The target is a DUF952 domain-containing protein from Halobacteria.

Target sequence: MAYIAHILAPADWETFEQTEEYRPASLDEQGFVHCSKLGQIVVVADVAHAHRDEWVLLLLDESRLEAPVRYETNEDGGSSFPHVYGPLTLDAVVDSFDFERDQTGFRLPEGLLNYESVR

Starting nanobody (VHH) sequence: QVQLVESGGGLVQVGGSLRLSCVVSGSIFDNALLGWYRQAPGKRREMVADIAANVFPDYAGSVKGRFTISRDNAKKTSYLQMNNVKPEDTGVYYCRLIRRDSYWGQGTQVTVSS

Backbone model:
């Protein structure tokens, strides 16, 4: 069982909760949803999410996703990132966390550490 | 200013064990992704293992089950325990720290002899 994560704006999470399906712009533009391994969350946030201080972090159970998940790298020999080739569905969401940036940067939510057995 | 210093490299026999250490100086250790990369002669540098928050390790497929990454936040130190080493593990091993920027150590040579 593998957990992966996705960071989205709070308004997008509200919509996702109501509609039970999440189709971000990347799905239309690139064909997949950008996700991360749990150890990659802060690095991804620093690179791509530093323009706002308030986000939602979703914990996803990869086995509940119907869409294919491909682990792809941006550079040869570098770490791979999970890409979900289809919309996210609400039944794949195991947990959600407020994910905020303060003056010291982003920090992993404490409740996420309860999933330490994930490989 | 952030500095990373690797140690623990050397000669090890096939099937043996070696432990690499990386001491990090600077204030960004606690929330950083810590990694180990390696470069064999004539090859590109490749990820071996990384870890966030002591609980989220990740490994290259070629080292899973043989190598273990860990960190000691009080000592600002990352460790790579290398067990059951193979000839293809030979190379220069680099410590990496990642937040907004990426920081590299100078490297430590590991040579696996048959």
């Amino acid at each position: 069982m593998a957990y992966i994560a996705h960071i989205l704006a709070p308004a997008d999470w509200e919509t996702f909760e109501q509609t039970e399906e999440y189709r971000p712009a990347s799905l239309d533009e690139q064909g997949f949803v950008h996700c991360s391994k749990l150890g990659q969350i802060v690095v991804v946030a620093d690179v791509a999410h530093a323009h706002r201080d308030e986000w939602v972090l979703l914990l996803l159970d990869e086995s509940r996703l119907e869409a294919p998940v491909r682990y792809e790298t941006n550079e040869d020999g570098g770490s791979s990132f999970p890409h979900v080739y289809g919309p996210l569905t609400l039944d794949a969401v195991v947990d959600s966390f407020d994910f905020e940036r303060d003056q010291t940067g982003f920090r992993l939510p404490e409740g996420l550490l309860n999933y330490e057995s994930v490989r | 200013q952030v500095q990373l210093v690797e140690s623990g490299g050397g000669l090890v026999q096939v099937g043996g064990s070696l432990r690499l250490s990386c001491v990090v100086s600077g204030s960004i250790f606690d929330n950083a992704l810590l990694g180990w990369y390696r470069q064999a002669p004539g090859k590109r540098r490749e990820m071996v293992a990384d870890i966030a928050a002591n609980v989220f390790p990740d490994y290259a497929g070629s080292v899973k089950g043989r190598f273990t990454i860990s960190r000691d936040n009080a000592k600002k130190t990352s460790y790579l325990q290398m067990n059951n080493v193979k000839p293809e593990d030979t190379g220069v091993y680099y410590c990496r720290l990642i937040r907004r920027d990426s920081y590299w150590g100078q490297g430590t040579q590991v040579t696996v002899s048959s």

All structures and changes in binding described here are a computational model's predictions, not experimental observations.

What happens when the binder takes two CDR2 substitutions, A52G and F56S? The pair ranks worse than the starting design, which remains the baseline. Originally, A52 rests against target G39, and the F56 ring lies across target L38, G39, L108, L112, L113 and E116. The model cannot place the variant reliably. A small, polar serine probably covers this leucine-rich patch poorly, but this trial alone cannot separate the two substitutions.

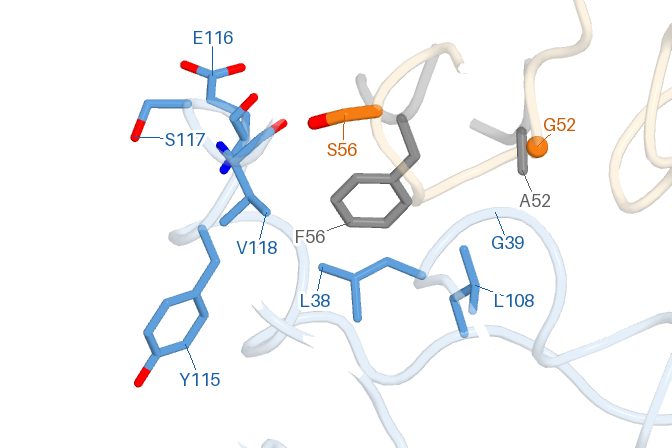
F56S and A52G are laid onto the earlier pose near target L38, G39, L108 and E116, with old side chains gray, new ones orange and target residues blue. Dashes in these pictures mark polar contacts in a single prediction; a bond that most other predictions lack is treated as absent in the text.

How does N31Y in CDR1 fare together with A52L? This variant is less likely to bind, by the model, and is dropped. Binder N31 starts against target R107 and A52 against target G39, but the new contacts are uncertain because no dependable pose emerges. Both side chains grow, so crowding at either site is plausible.

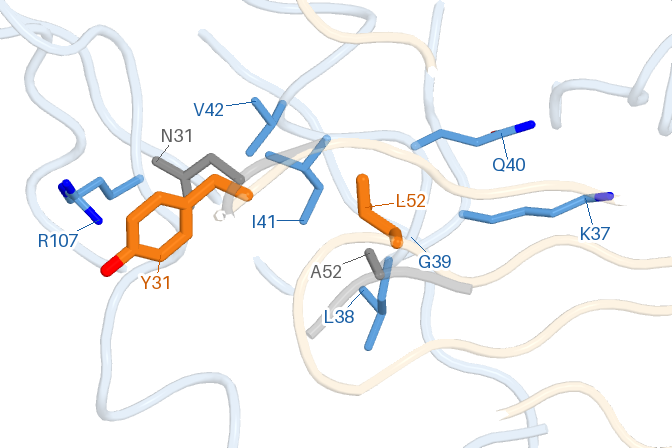
N31Y and A52L are laid onto the earlier pose near target G39, V42 and R107.

What does A52G do by itself? It ranks better and becomes the baseline. Without its methyl group, residue 52 only grazes target G39. Elsewhere, binder N54 gains contact with target L113 and binder D58 with target R119, while binder V55 leaves target E116 and binder R99 loses a hydrogen bond to the target F106 backbone. Glycine may let CDR2 settle differently against the helix. The result also points to F56S as the likely liability in the first trial.

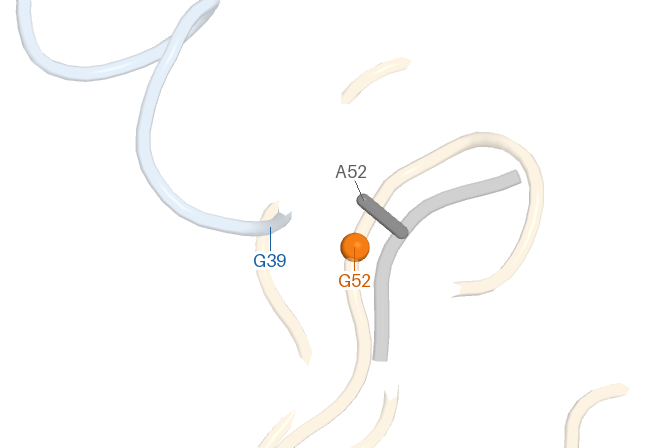
A52G is shown beside target G39.

What if the same position takes a charge, through G52D? The substitution is predicted to weaken binding greatly, so glycine stays. G52 lies just within reach of target G39, whereas the aspartate variant has no trustworthy pose. A carboxylate needs room and either water or polar partners, and this spot may offer too little of each.

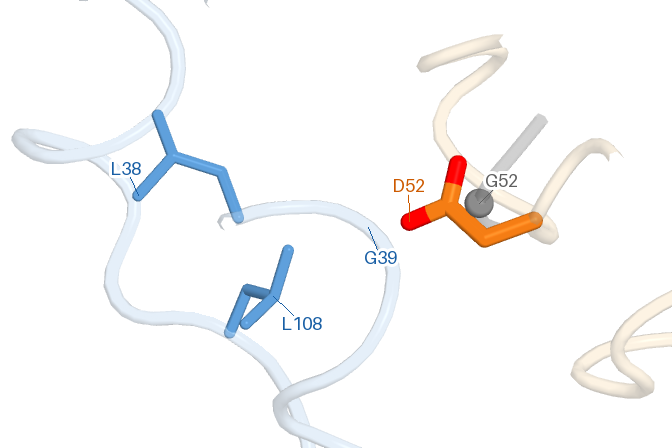
G52D is shown with target L38, G39 and L108.

How does the model treat Y59Q, at the far end of CDR2? It ranks worse, and the baseline keeps its tyrosine. Y59 makes only glancing contact with target R119, and the glutamine variant cannot be positioned with confidence. So faint a contact does not explain the loss, though the aromatic ring might help support the binder's own structure.

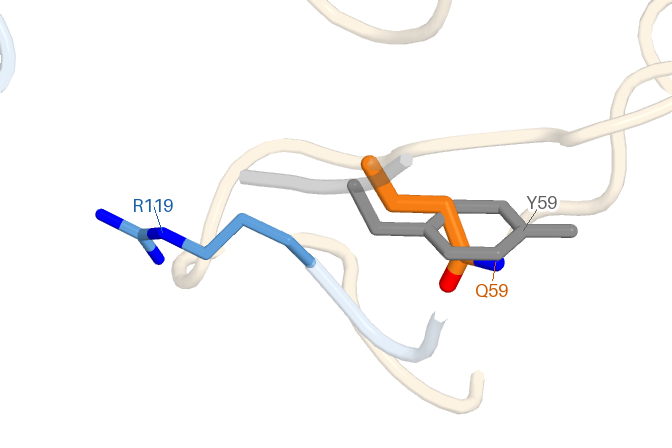
Y59Q is shown beside target R119.

What follows from pairing D58S in CDR2 with I98V in CDR3? The ranking is about the same, and neither is carried forward. Serine still touches target K37 but gives up the aspartate's salt bridge to it and its contact with target R119. Valine meets target V43 as isoleucine does. Binder P57 and Y59 gain contact with target V118, and P57 forms a backbone hydrogen bond with target R119, while binder N54 leaves target L113. These gains and losses may cancel.

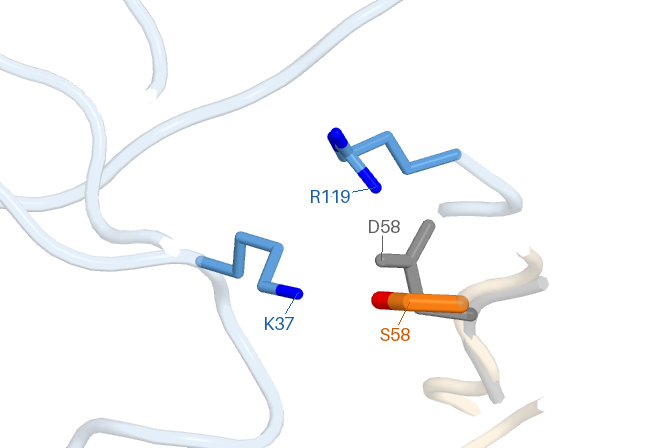
D58S is shown with target K37 and R119.

What about replacing two CDR3 arginines, with R99G and R100P? Predicted binding hardly changes, so the baseline stands. The salt bridge from R99 to target D46 disappears, and glycine only brushes target V43 and V47. Proline sits against D46, where R100 had only skimmed target D46 and A50. Binder Y37 gains a hydrogen bond to target S79, and binder V55 and F56 reach target E116, but binder D58 and I98 lose target R119 and V43, respectively. The arginines appear replaceable here, perhaps because other contacts compensate.

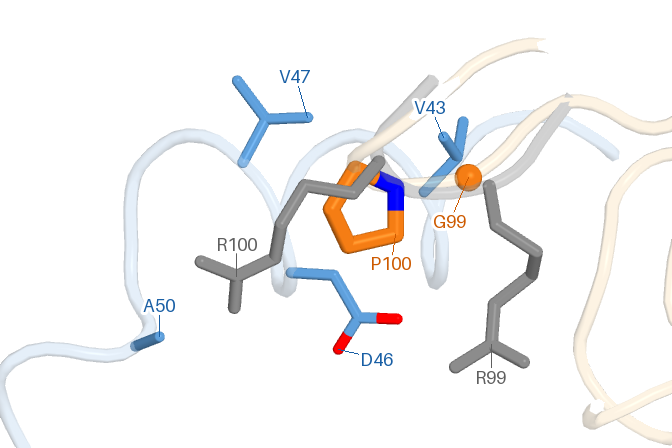
R99G and R100P are shown with target V43, D46, V47 and A50.

How does I98E, which trades a hydrophobic CDR3 side chain for an acidic one, turn out? It is predicted to strengthen binding and joins the baseline. Isoleucine's contact with target V43 gives way to a hydrogen bond from glutamate to target S79. Binder Y37 also bonds to S79, while binder D50 switches from S79 to a salt bridge with target K37. This rearranged polar network seems to outweigh the lost packing, including that of binder N54 against target L113.

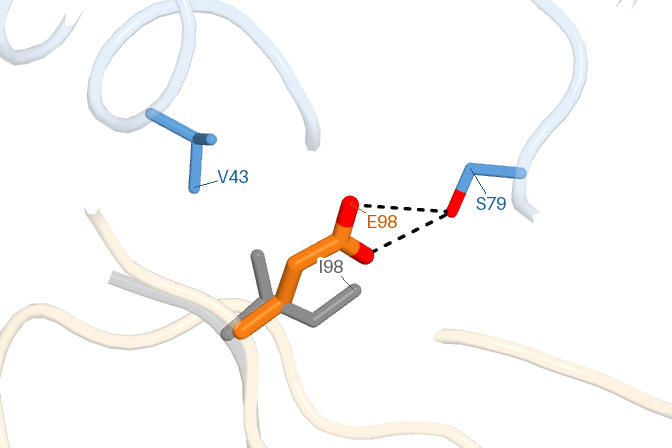
I98E is shown with target V43 and S79.

What is the effect of E98R combined with R99L? The variant ranks worse and is set aside. Arginine loses the hydrogen bond to target S79 and only skims target V43, E75 and F81. Leucine replaces the salt bridge to target D46 with marginal contacts. Binder D50 also returns from target K37 to S79, among other shifts. Since R99 was replaced earlier without a net cost, disruption around position 98 is the likelier cause, though neither substitution is isolated.

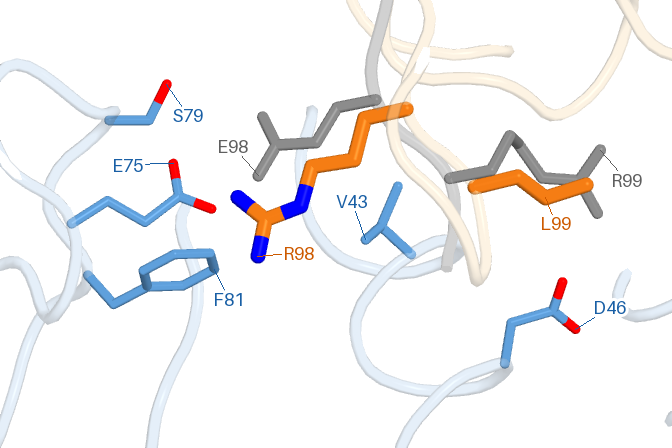
E98R and R99L are shown with target V43, D46, E75, S79 and F81.

Where do R96E and S102F, on either side of CDR3, leave the design? Together they make it more likely to bind, by the model, and both are kept. R96 had a salt bridge to target E75 and a hydrogen bond to target S79, while glutamate has no lasting target contact. Position 102 goes the other way, from an unengaged serine to a phenylalanine lying against target G78. Binder N31 gains target V42, although binder Y37 and R44 lose their polar links to target S79 and D76. Glycine leaves backbone exposed for a flat ring to cover, which may help, but the credit belongs to the pair.

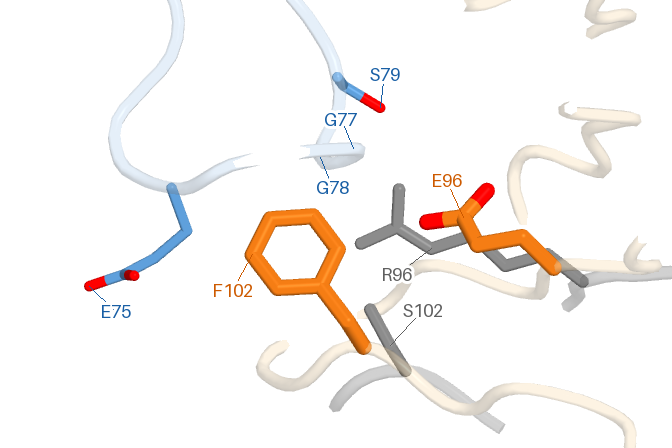
R96E and S102F are shown with target E75, G77, G78 and S79.

What does R100N change in CDR3? It leaves the ranking essentially level, and the baseline retains arginine. R100 hydrogen-bonds to the backbone of target D46 and leans on target V47, whereas the shorter asparagine scarcely reaches V47. As the earlier trial containing R100P also suggests, this arginine seems to contribute little.

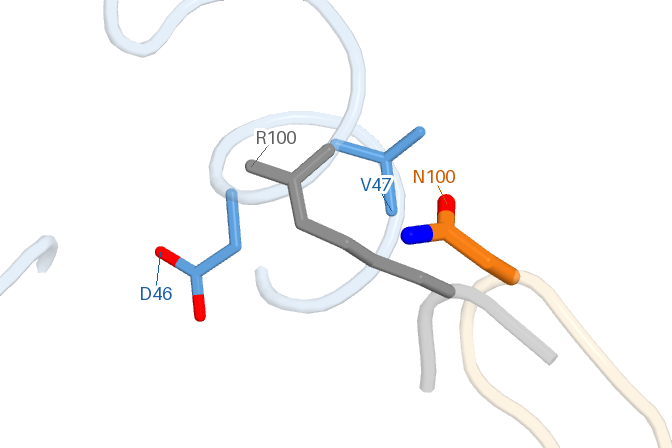
R100N is shown with target D46 and V47.

How does CDR2 respond to D58W? The design ranks far worse, so aspartate stays. Tryptophan still contacts target K37 but cannot form the salt bridge. Binder M47 gains target S79, and binder N31 loses target V42. Serine gave up the same bridge at no net cost when paired with I98V, so the bulk of tryptophan probably matters beyond the missing charge.

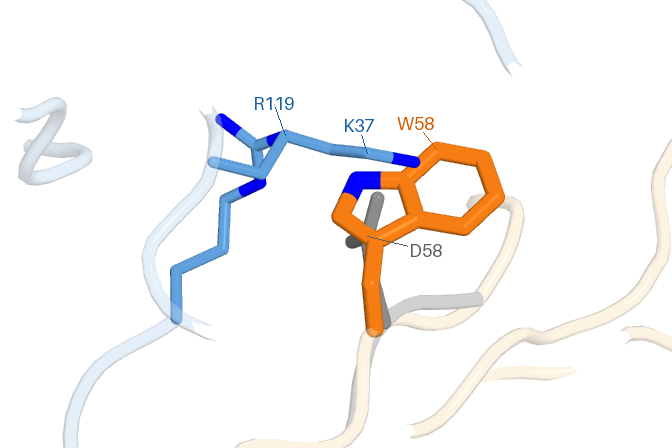
D58W is shown with target K37 and R119.

What comes of G52T in CDR2? Binding is predicted to weaken sharply, and the substitution is discarded. Where glycine lightly touches target G39, threonine makes a hydrogen bond to its backbone. That added bond does not explain the decline. A branched side chain may simply be too large here, consistent with glycine outranking even alanine.

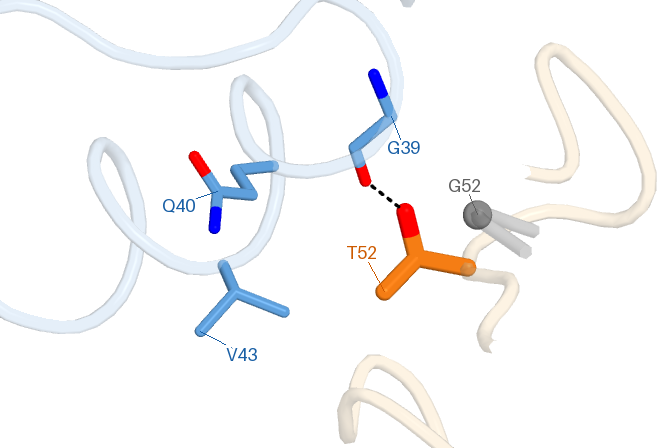
G52T is shown with target G39, Q40 and V43.

How does G52D fare now that the baseline has a different CDR3? It again ranks far worse, and G52 remains. The light contact with target G39 gives way to a complex the model cannot settle on. Seeing this in two backgrounds suggests a local problem, most likely a lack of room beside the target helix.

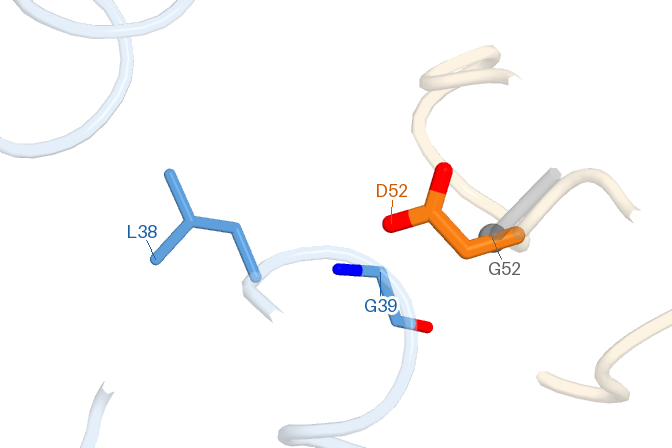
G52D is shown with target L38 and G39.

What happens with D50P, at the start of CDR2? By the model, the variant is much less likely to bind, and it is not adopted. D50 forms a salt bridge with target K37, and no reliable pose is found with proline. Proline removes both the charge and a backbone hydrogen-bond donor, so the cost could come from the lost bridge, a distorted binder strand or both.

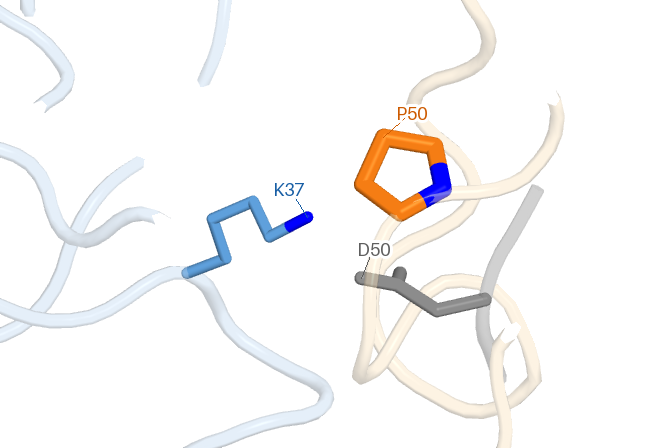
D50P is laid onto the earlier pose beside target K37.

What does N54G do within the CDR2 loop? It ranks better and enters the baseline. Asparagine has no persistent target contact at this stage, and glycine only just reaches target L108. The contacts offer little explanation. Glycine may allow a more comfortable turn, since it tolerates backbone angles that strain other residues.

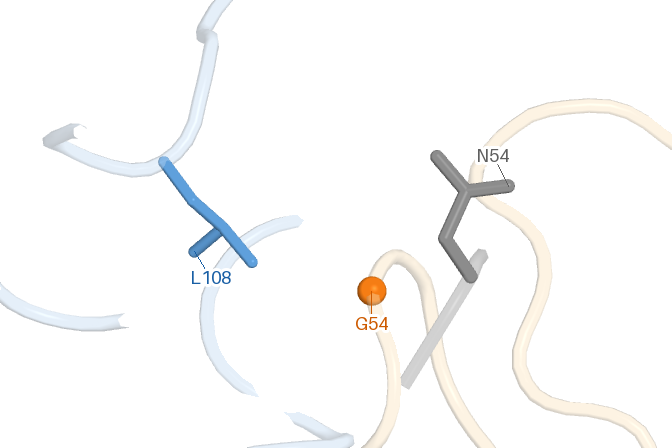
N54G is shown beside target L108.

And if its two neighbors change, through A53V and V55G? The pair is predicted to strengthen binding, and both are carried forward. Alanine only brushes target G39 and L108, whereas valine nestles against target V42. At position 55, a valine without stable contact becomes a glycine that grazes target G39. Added hydrophobic contact and a more pliable loop could each contribute, and the trial does not distinguish them.

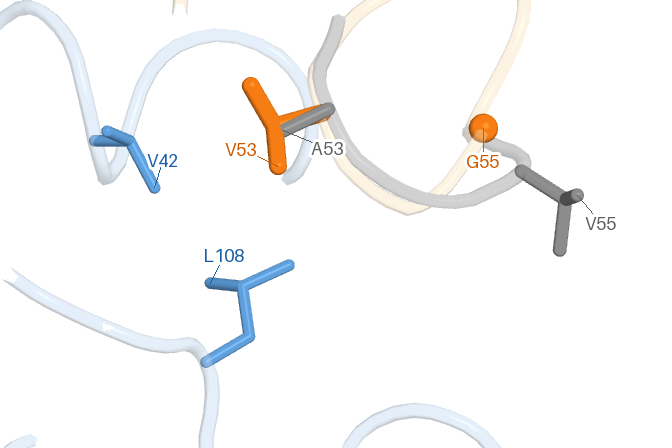
A53V and V55G are shown with target V42 and L108.

What results from exchanging two CDR2 aromatics, with F56M and Y59R? The variant ranks far worse, leaving the baseline unchanged. F56 covers target L38, G39, L112 and L113. Methionine keeps those leucines and adds target L108 and E116, but loses G39. Y59 rests on target V118, while arginine makes only slight contact with target R119. A flexible chain may fill the patch less well than a ring, and the two arginines may repel, but neither substitution can be singled out.

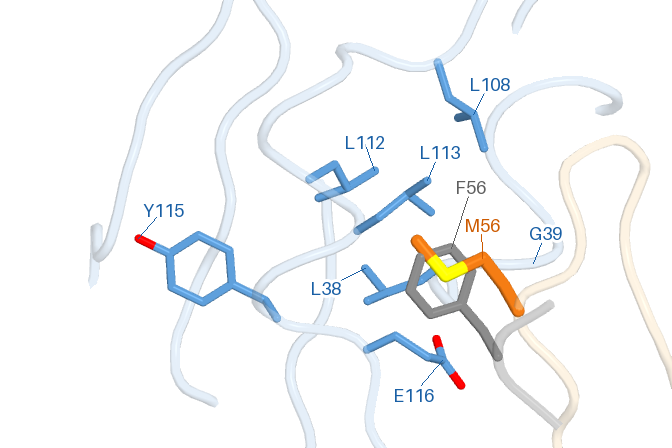
F56M is shown with target L38, G39, L108, L112, L113 and E116.

The best design overall carries A52G, A53V, N54G, V55G, R96E, I98E and S102F. It ranks far better than the starting design, and the model is confident in its interface.

Final sequence: QVQLVESGGGLVQVGGSLRLSCVVSGSIFDNALLGWYRQAPGKRREMVADIGVGGFPDYAGSVKGRFTISRDNAKKTSYLQMNNVKPEDTGVYYCELERRDFYWGQGTQVTVSS

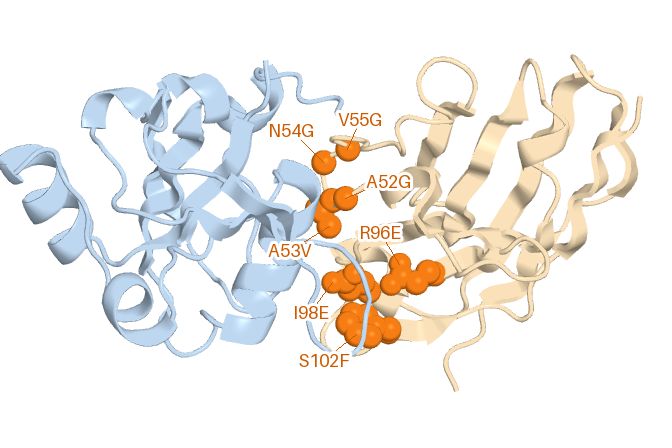
The whole final complex is shown with the target pale blue, the binder pale orange and side chains that differ from the start as orange spheres.

Against this target, the predictions favor a CDR2 that combines hydrophobic contacts with a compact, glycine-rich turn. Aromatic F56 covers target L38, G39, L112 and L113, while binder V53 and N31 meet target V42. Binder P57, Y59 and K64 hold the target's tail at V118 and R119. Glycine is preferred at binder position 54 and especially at 52, where it outranks every alternative tried.

The favored polar contacts come from acidic side chains: binder D50 and D58 pair with target K37, and binder E98 hydrogen-bonds to target S79. Binder F102, introduced together with E96, lies across the target loop from D76 to G78. Binder R99 and R100 engage target D46 and V47 but appear more tolerant of change. The predictions argue against any side chain at binder position 52, proline at 50, a bulky ring at 58, and variants that give up the aromatics at 56 and 59.